A thioredoxin from Carnobacteriaceae presents a chemically mixed site: greasy helical side chains lie beside acidic residues and polar loops. A binder has to cover the greasy part without stranding the charges and hydrogen-bonding groups around it. Here the binder is a nanobody, with recognition loops CDR1, CDR2 and CDR3. All structures and binding outcomes below come from computer prediction, not from measurement.

Target sequence: MKKITKLLTIFSFFLILAACQQNHQVSQAIQEINIEQVDTLPENSIVLFGKASCSACQKAKPILETVLKQENKTMYYLNFDKYTDDKYADKVSDILSTYNFSSVPTVVKIAGNHTAKETLKPSDLKQENITEVFKTFIK

Starting nanobody: QVQLVESGGGLVQPGRSLRLSCAASGYNFSNSEVAWYRQAPGKQRELVASIDNDGSTNYADSVKGRFTISRDNGKNTVYLQMNSLKPEDTAVYYCNVGIFDYWGQGTQVTVSS

Co-folded model of the target and the binder:
Amino acid sequence: MKKITKLLTIFSFFLILAACQQNHQVSQAIQEINIEQVDTLPENSIVLFGKASCSACQKAKPILETVLKQENKTMYYLNFDKYTDDKYADKVSDILSTYNFSSVPTVVKIAGNHTAKETLKPSDLKQENITEVFKTFIK
Amino acid sequence: QVQLVESGGGLVQPGRSLRLSCAASGYNFSNSEVAWYRQAPGKQRELVASIDNDGSTNYADSVKGRFTISRDNGKNTVYLQMNSLKPEDTAVYYCNVGIFDYWGQGTQVTVSS
């Protein structure tokens, strides 16, 4: 009886852990990340570089989220408004250089060498056909 | 400490030219979009011109063909050449690095007879 009870407890514990991990991946079309996580993202990850205070970002982000939900895809979001302290200046500059952009909103598809293989610039994200542009981008 | 310092403003007659400078210290401009904004009394601050890291530029319709933004990364400085100035260009002009929300103190431009 004690051995059976211990096995059931261990099995239940593993099921709880698996469910928690799946919820984080499935339930969020846009997953905000911190600045240190950018360099850990796998190839083909889609990243929105933005600022919550930027009006172009505020207009674009909900449209992108709708497309992601329709296509059952996820995107990461780095909010530069959280990193305006001077201590982040070098790290932010490194991200701009590494992924080759200078302004927001910018969407990047990550390459295997931690660069951008595809990019949507702010001008791409202002177009009236932004839904179709982004659907093509995330394929 | 990151600082942006604007200079080159002044009082000029309509049709004349001014060149504004924005010098940065404590931050290297070369990787960032830098912009000029202006604010007239009682009005909202508006974008005038921007220049990105590859030299691509953008201009407000009201200044296209008259104003030119440029950068000298060796001097960590961005310029605004303002030609054919009009009274409606009268404002305080601000330099901005939008990624960090860094702003200078502003420089006054007054275009008046």

Residues are numbered sequentially along each chain, not by an antibody scheme. Mutations are always in the nanobody, and each round is made on, and compared with, the best design so far.

## Round 1

Problem: What happens with Y27F and N31H in CDR1, plus I99H in CDR3?

Solution: The trio is predicted to be strongly deleterious and is dropped. With no reliable pose, the new contacts are unknown. Ile99 lies against target Phe80 and Leu96, where polar histidine may fit poorly. Asn31's hydrogen bond to target Ser93 and Tyr27's packing on target Ala89 are also at stake.

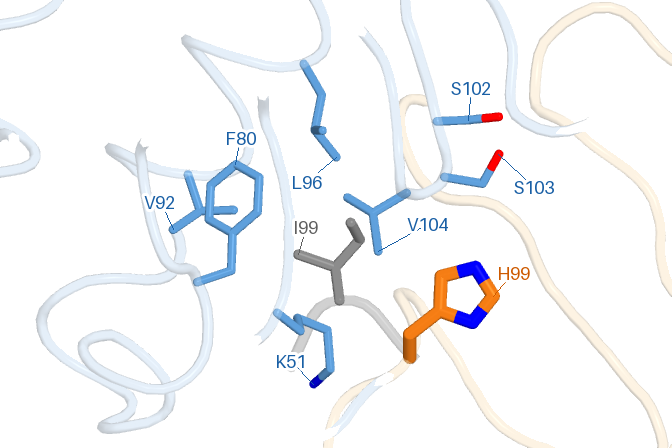
I99H overlaid on the earlier pose near target Phe80 and Leu96, with the old side chain gray, the new one orange and target residues blue. The close-ups each come from a single predicted structure, whose polar contacts are dashed; the text follows the consensus of the predictions, so the two can differ.

## Round 2

Problem: How do E33D in CDR1, N53M in CDR2 and G98Q in CDR3 fare?

Solution: The variant is predicted to bind more weakly, and its placement is uncertain. Methionine cannot reproduce Asn53's side-chain hydrogen bond to target Ser102. Glu33 and Gly98 bond through their backbones to target Ser102 and Lys51, and new side chains might disturb that close approach.

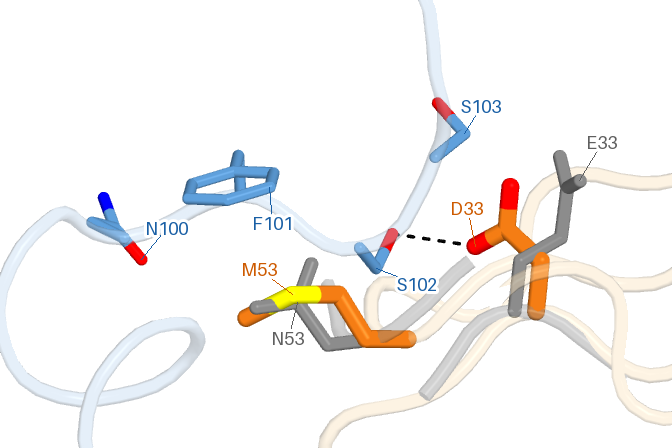
N53M and E33D beside target Ser102 and Ser103.

## Round 3

Problem: What does a larger ring, F100W, do in CDR3?

Solution: This single mutation is predicted to be highly deleterious. Phe100 rests on target Ala89 and Val92. No dependable pose emerges for tryptophan, which may be too bulky for that helical surface.

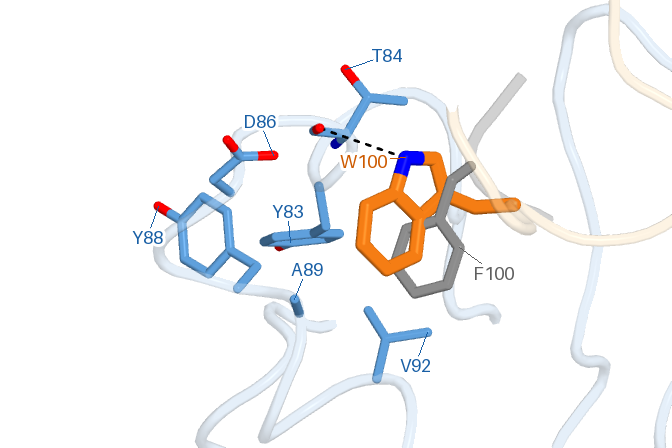
F100W near target Ala89 and Val92.

## Round 4

Problem: What if CDR3 takes F100Y, D101N and Y102S together?

Solution: Weaker binding is predicted, with no trustworthy pose. Phe100's greasy contact acquires a hydroxyl, Asp101 loses its charge near target Lys51, and serine is probably too short for Tyr102's hydrogen bond to target Asp86. Any of these could be responsible.

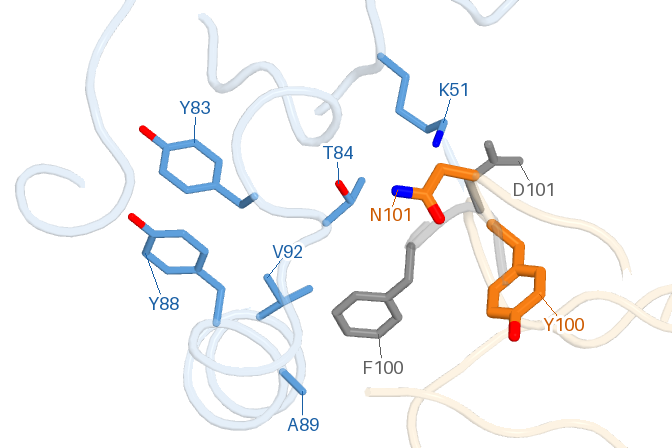
F100Y and D101N overlaid on the earlier pose near target Lys51, Ala89 and Val92.

## Round 5

Problem: How does Y102W, at the end of CDR3, affect binding?

Solution: It is predicted to be strongly beneficial and is carried forward. Tyrosine's hydrogen bond to target Asp86 gives way to one with the backbone of target Thr84, and tryptophan also packs on target Ala89. Offering both a donor and a broad ring plausibly explains the gain. Elsewhere, Tyr27 picks up target Ser93 while Asn31 leaves target Leu96.

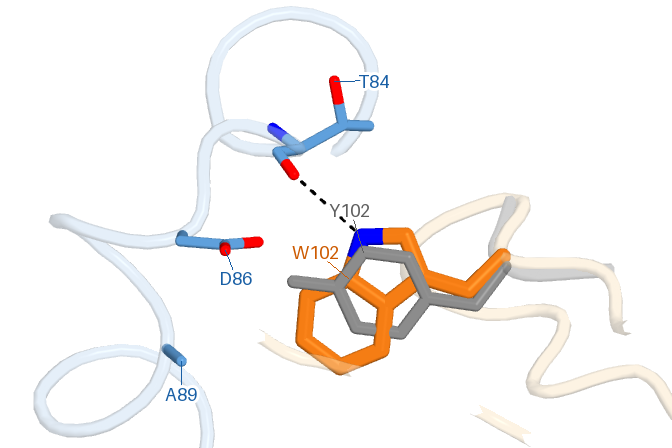
Y102W among target Thr84, Asp86 and Ala89.

## Round 6

Problem: What comes of one mutation per loop: N31Q, D52I and I99L?

Solution: The combination is predicted to be deleterious. Gln31 adds target Leu96 to its contact with Ser97, Leu99 adds target Val104 and a backbone bond to Lys51, and position 52 still only grazes the target. However, Tyr27 loses its packing on target Ser93, and Glu33 on target Ser102. Local gains may cost fit elsewhere.

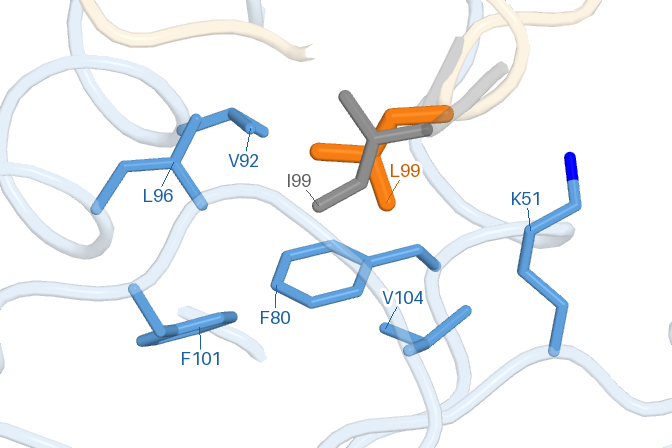
I99L among target Phe80, Leu96 and Val104.

## Round 7

Problem: What is the effect of S32A in CDR1 with W102R in CDR3?

Solution: This pair is predicted to bind more tightly, and both mutations stay. Arg102 gives up packing on target Ala89 but keeps the backbone bond to Thr84 and forms a salt bridge with Asp86. Asn31, Ile99 and Phe100 gain target Leu96, Val104 and Tyr88, respectively. Position 32 remains marginal, so charge pairing is the likelier cause, though it is not tested alone.

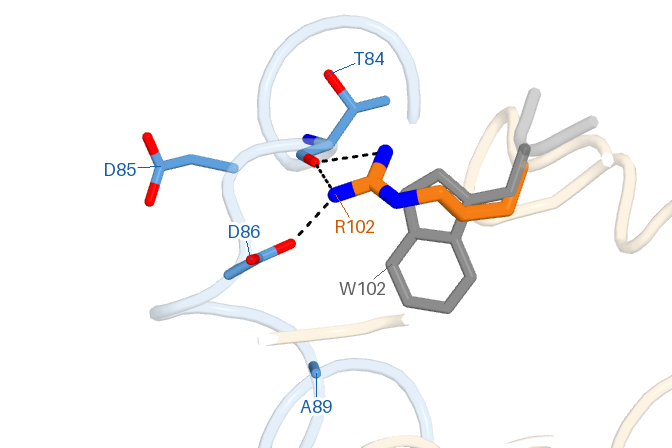
W102R beside target Thr84 and Asp86.

## Round 8

Problem: How does the design respond to Y27T in CDR1 and D101Y in CDR3?

Solution: Much weaker binding is predicted, in a different pose. Asp101 touches target Thr84, whereas Tyr101 also reaches Phe80 and Val92. Thr27 loses target Ala89 and finds no stable partner. The new ring may be pulling the nanobody out of register.

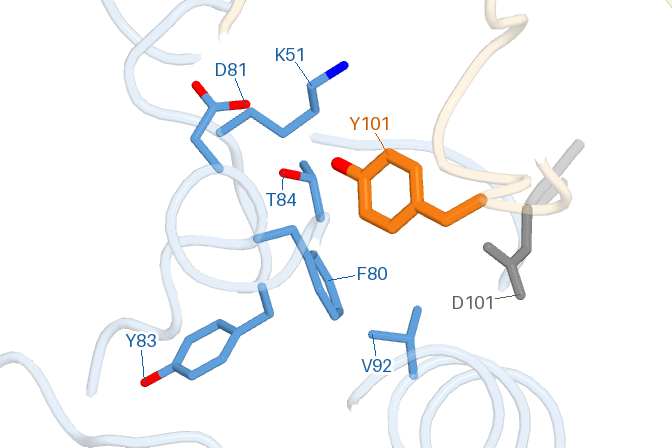
D101Y near target Phe80, Thr84 and Val92, with the old binder overlaid on the new pose.

## Round 9

Problem: What about aliphatic side chains at those positions, Y27L and D101I?

Solution: These are predicted to be strongly deleterious, leaving the pose unresolved. Leucine replaces the ring on target Ala89, and isoleucine puts a greasy group by polar target Thr84. Their effects cannot be separated.

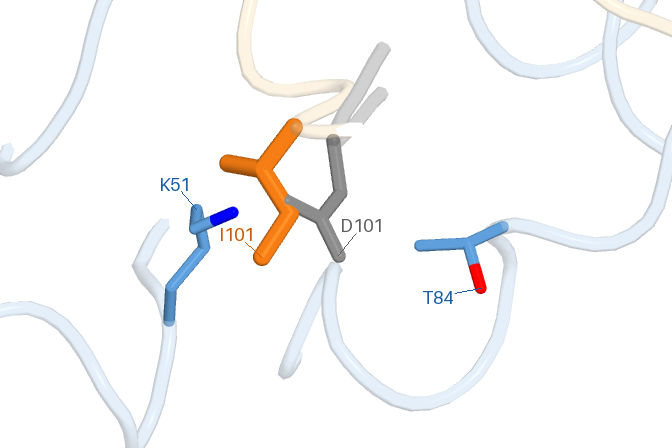
D101I overlaid on the earlier pose near target Lys51 and Thr84.

## Round 10

Problem: What does the small, polar D101S do by itself?

Solution: It is predicted to bind far more weakly, without a credible pose. Asp101's modest contact with target Thr84 does not explain so large an effect. The aspartate may help shape CDR3 or complement nearby target Lys51.

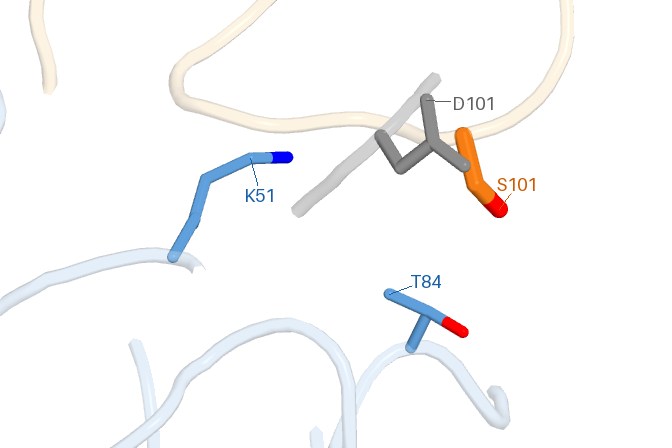
D101S overlaid on the earlier pose beside target Lys51 and Thr84.

## Round 11

Problem: How does N31L, a hydrophobic swap in CDR1, turn out?

Solution: The mutation is predicted to be very deleterious. Asn31 sits on target Leu96 and Ser97, but leucine moves to Ser93. Packing by Val2, Tyr27 and Glu33 is lost, despite new contacts from Gln1 and Ile99. Asparagine may hold the loop in a way leucine cannot.

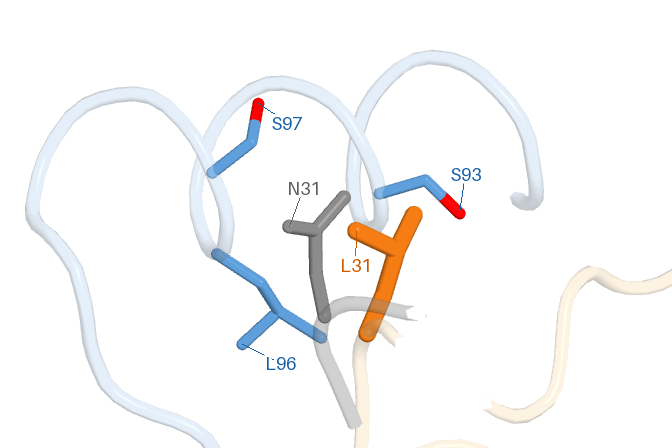
N31L near target Ser93, Leu96 and Ser97.

## Round 12

Problem: What follows from Y27V, N53Q and F100Y, spread across the loops?

Solution: Binding is predicted to weaken greatly, and no pose is convincing. Valine shrinks the side chain on target Ala89, and glutamine may overshoot Asn53's hydrogen bond to target Asn100. Phe100 is by now enclosed by target Thr84, Asp86, Tyr88, Ala89 and Val92, perhaps leaving no room for a hydroxyl.

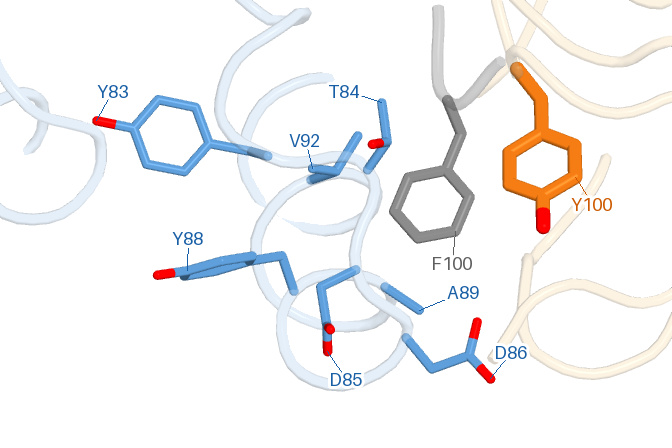
F100Y overlaid on the earlier pose among target Tyr88, Ala89 and Val92.

## Round 13

Problem: What if Y27E in CDR1 accompanies R102H in CDR3?

Solution: The pair is predicted to be highly deleterious, with no settled pose. Glutamate replaces the ring on target Ala89 and may be repelled by nearby Asp86 and Asp90. Histidine, short and mostly uncharged, is unlikely to preserve Arg102's salt bridge.

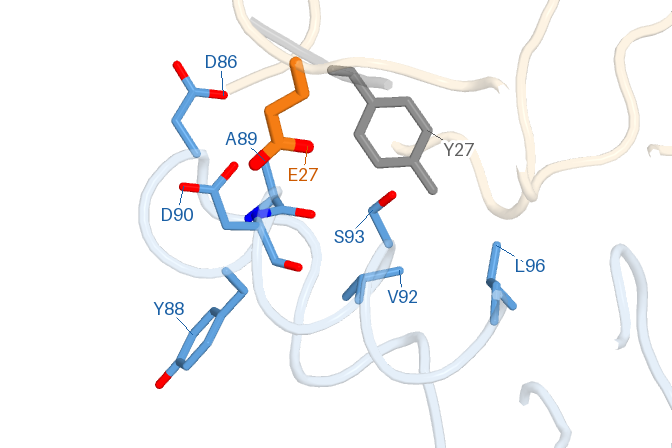
Y27E overlaid on the earlier pose near target Asp86, Ala89 and Asp90.

## Round 14

Problem: How do D52G in CDR2 and D101E and R102L in CDR3 combine?

Solution: The prediction is much weaker binding and an uncertain pose. Leucine's side chain cannot make Arg102's bonds to target Thr84 and Asp86. Glu101 keeps its charge but is longer, while glycine may loosen a loop position that only brushes target Ser102.

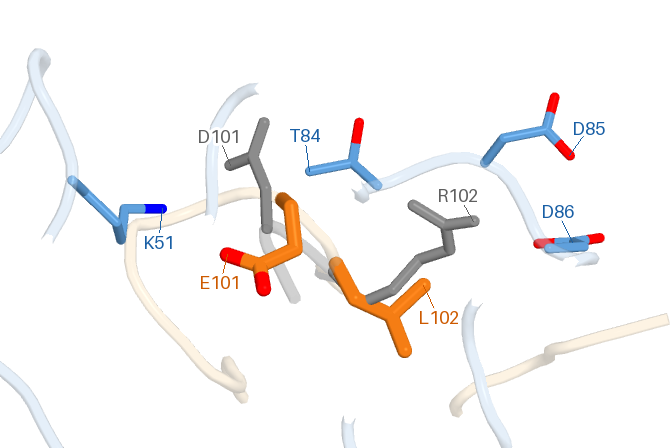
R102L and D101E overlaid on the earlier pose near target Lys51, Thr84 and Asp86.

## Round 15

Problem: What do the rings of N28H and N31Y in CDR1, and R102Y in CDR3, bring?

Solution: Together they are predicted to be strongly deleterious. His28 has no lasting contact, and Tyr31 keeps target Ser97 but loses Leu96. Tyr102 hydrogen-bonds to target Asp86, replacing the salt bridge and the bond to Thr84. Framework Val2 also lets go of target Asp86, suggesting that this edge of the interface loosens.

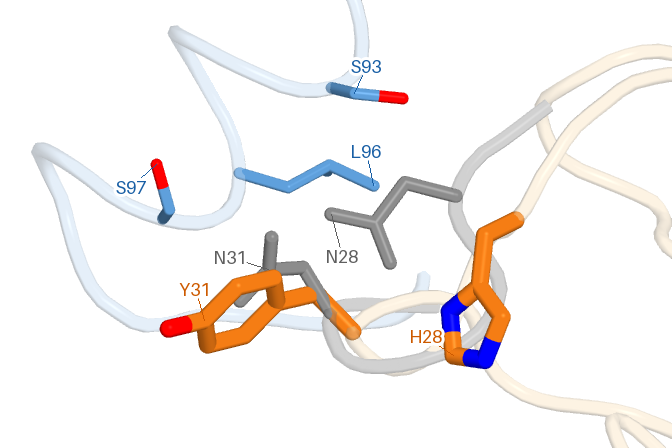
N31Y and N28H near target Ser93, Leu96 and Ser97.

## Round 16

Problem: What happens when Y27T in CDR1 joins G98P and I99V in CDR3?

Solution: The set is predicted to be beneficial and becomes the best design so far. Thr27 retains packing on target Ala89 and adds hydrogen bonds to its backbone and to Asp90, while Asn28's backbone bonds to target Ser93. Pro98 preserves the backbone bond to target Lys51 and may stiffen the loop. Val99 keeps target Phe80 and Leu96 but loses Val104, and Phe100 trades target Thr84 and Tyr88 for Ser93. No mutation earns sole credit, and round 8 suggests that Thr27 depends on its companions.

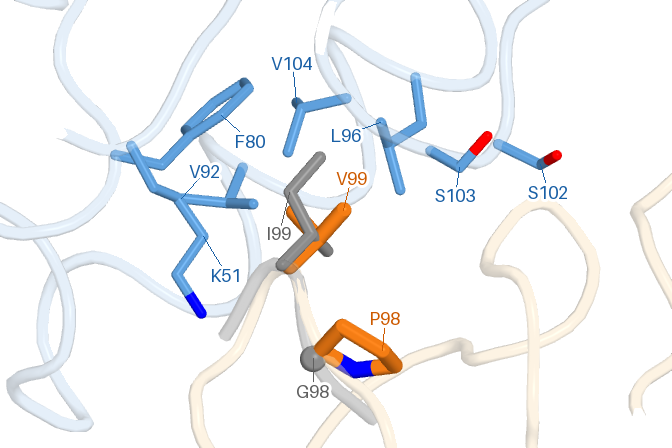
I99V and G98P near target Lys51, Phe80 and Leu96.

## Round 17

Problem: How do the larger side chains of V99R and D101F fare in CDR3?

Solution: The variant is predicted to bind far more weakly and has no reliable pose. Arginine would bring charge to Val99's greasy site on target Phe80 and Leu96. Phenylalanine displaces Asp101, which only skims target Lys51 and Thr84.

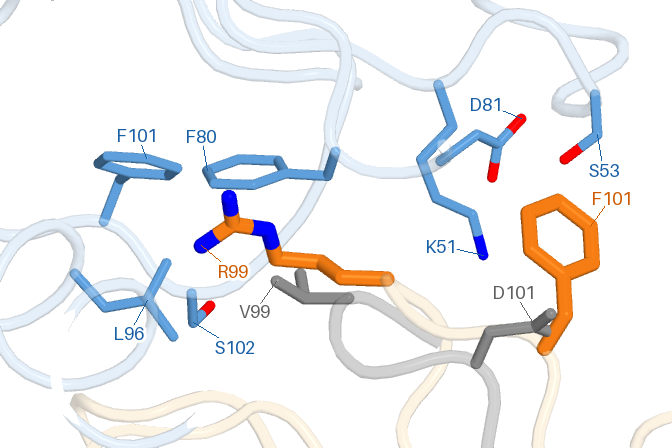
D101F and V99R overlaid on the earlier pose near target Lys51, Phe80 and Leu96.

## Round 18

Problem: What does removing a CDR2 charge with D54Q do?

Solution: It is predicted to be neutral and is not adopted. Asp54 no longer holds its starting salt bridge to target Lys121, and glutamine just grazes target Asn100, so little seems to be at stake.

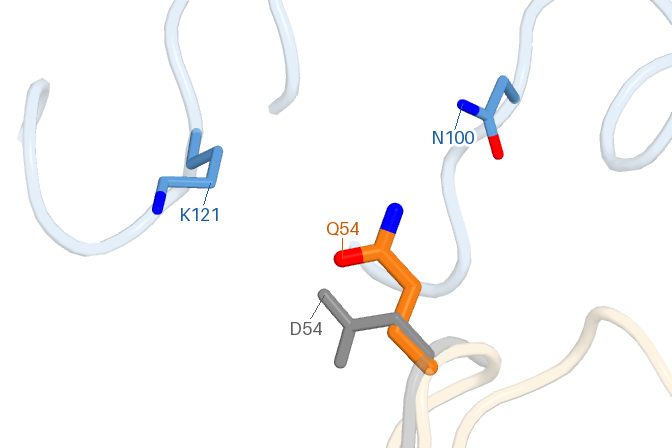
D54Q near target Asn100 and Lys121.

## What this target wants

The best design overall comes from round 16 and is predicted, with a confident interface, to bind much more tightly than the start. It differs by Y27T, S32A, G98P, I99V and Y102R.

Final nanobody: QVQLVESGGGLVQPGRSLRLSCAASGTNFSNAEVAWYRQAPGKQRELVASIDNDGSTNYADSVKGRFTISRDNGKNTVYLQMNSLKPEDTAVYYCNVPVFDRWGQGTQVTVSS

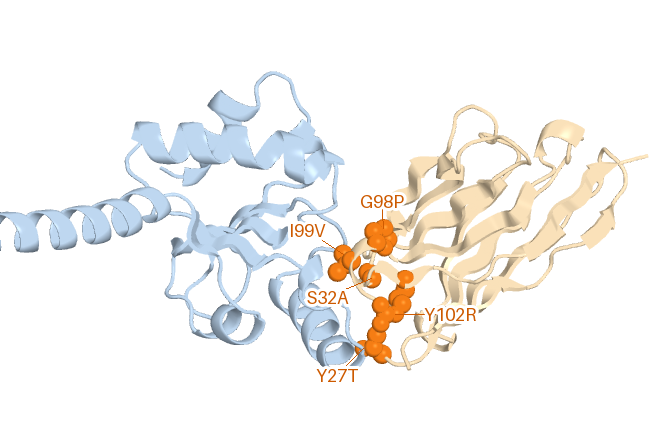
The final complex, with the target pale blue, the nanobody pale orange and side chains that differ from the start as orange spheres.

The predictions favor a hydrophobic center: a branched aliphatic residue at 99 on target Phe80 and Leu96, and phenylalanine at 100 on target Ala89 and Val92. At the acidic rim they favor hydrogen-bond donors, with Arg102 reaching target Thr84 and Asp86, and Thr27, alongside Pro98 and Val99, reaching target Asp90. Asn31 and Asn53 are worth keeping, as are the backbone bonds from Val2, Glu33 and Pro98 to target Asp86, Ser102 and Lys51.

The predictions disfavor tryptophan at 100, leucine at 31 and serine at 101, each tested alone. Mixed variants also caution, less firmly, against polar or charged groups at 99, an acid at 27 and any replacement of Asp101, however slight its contacts look.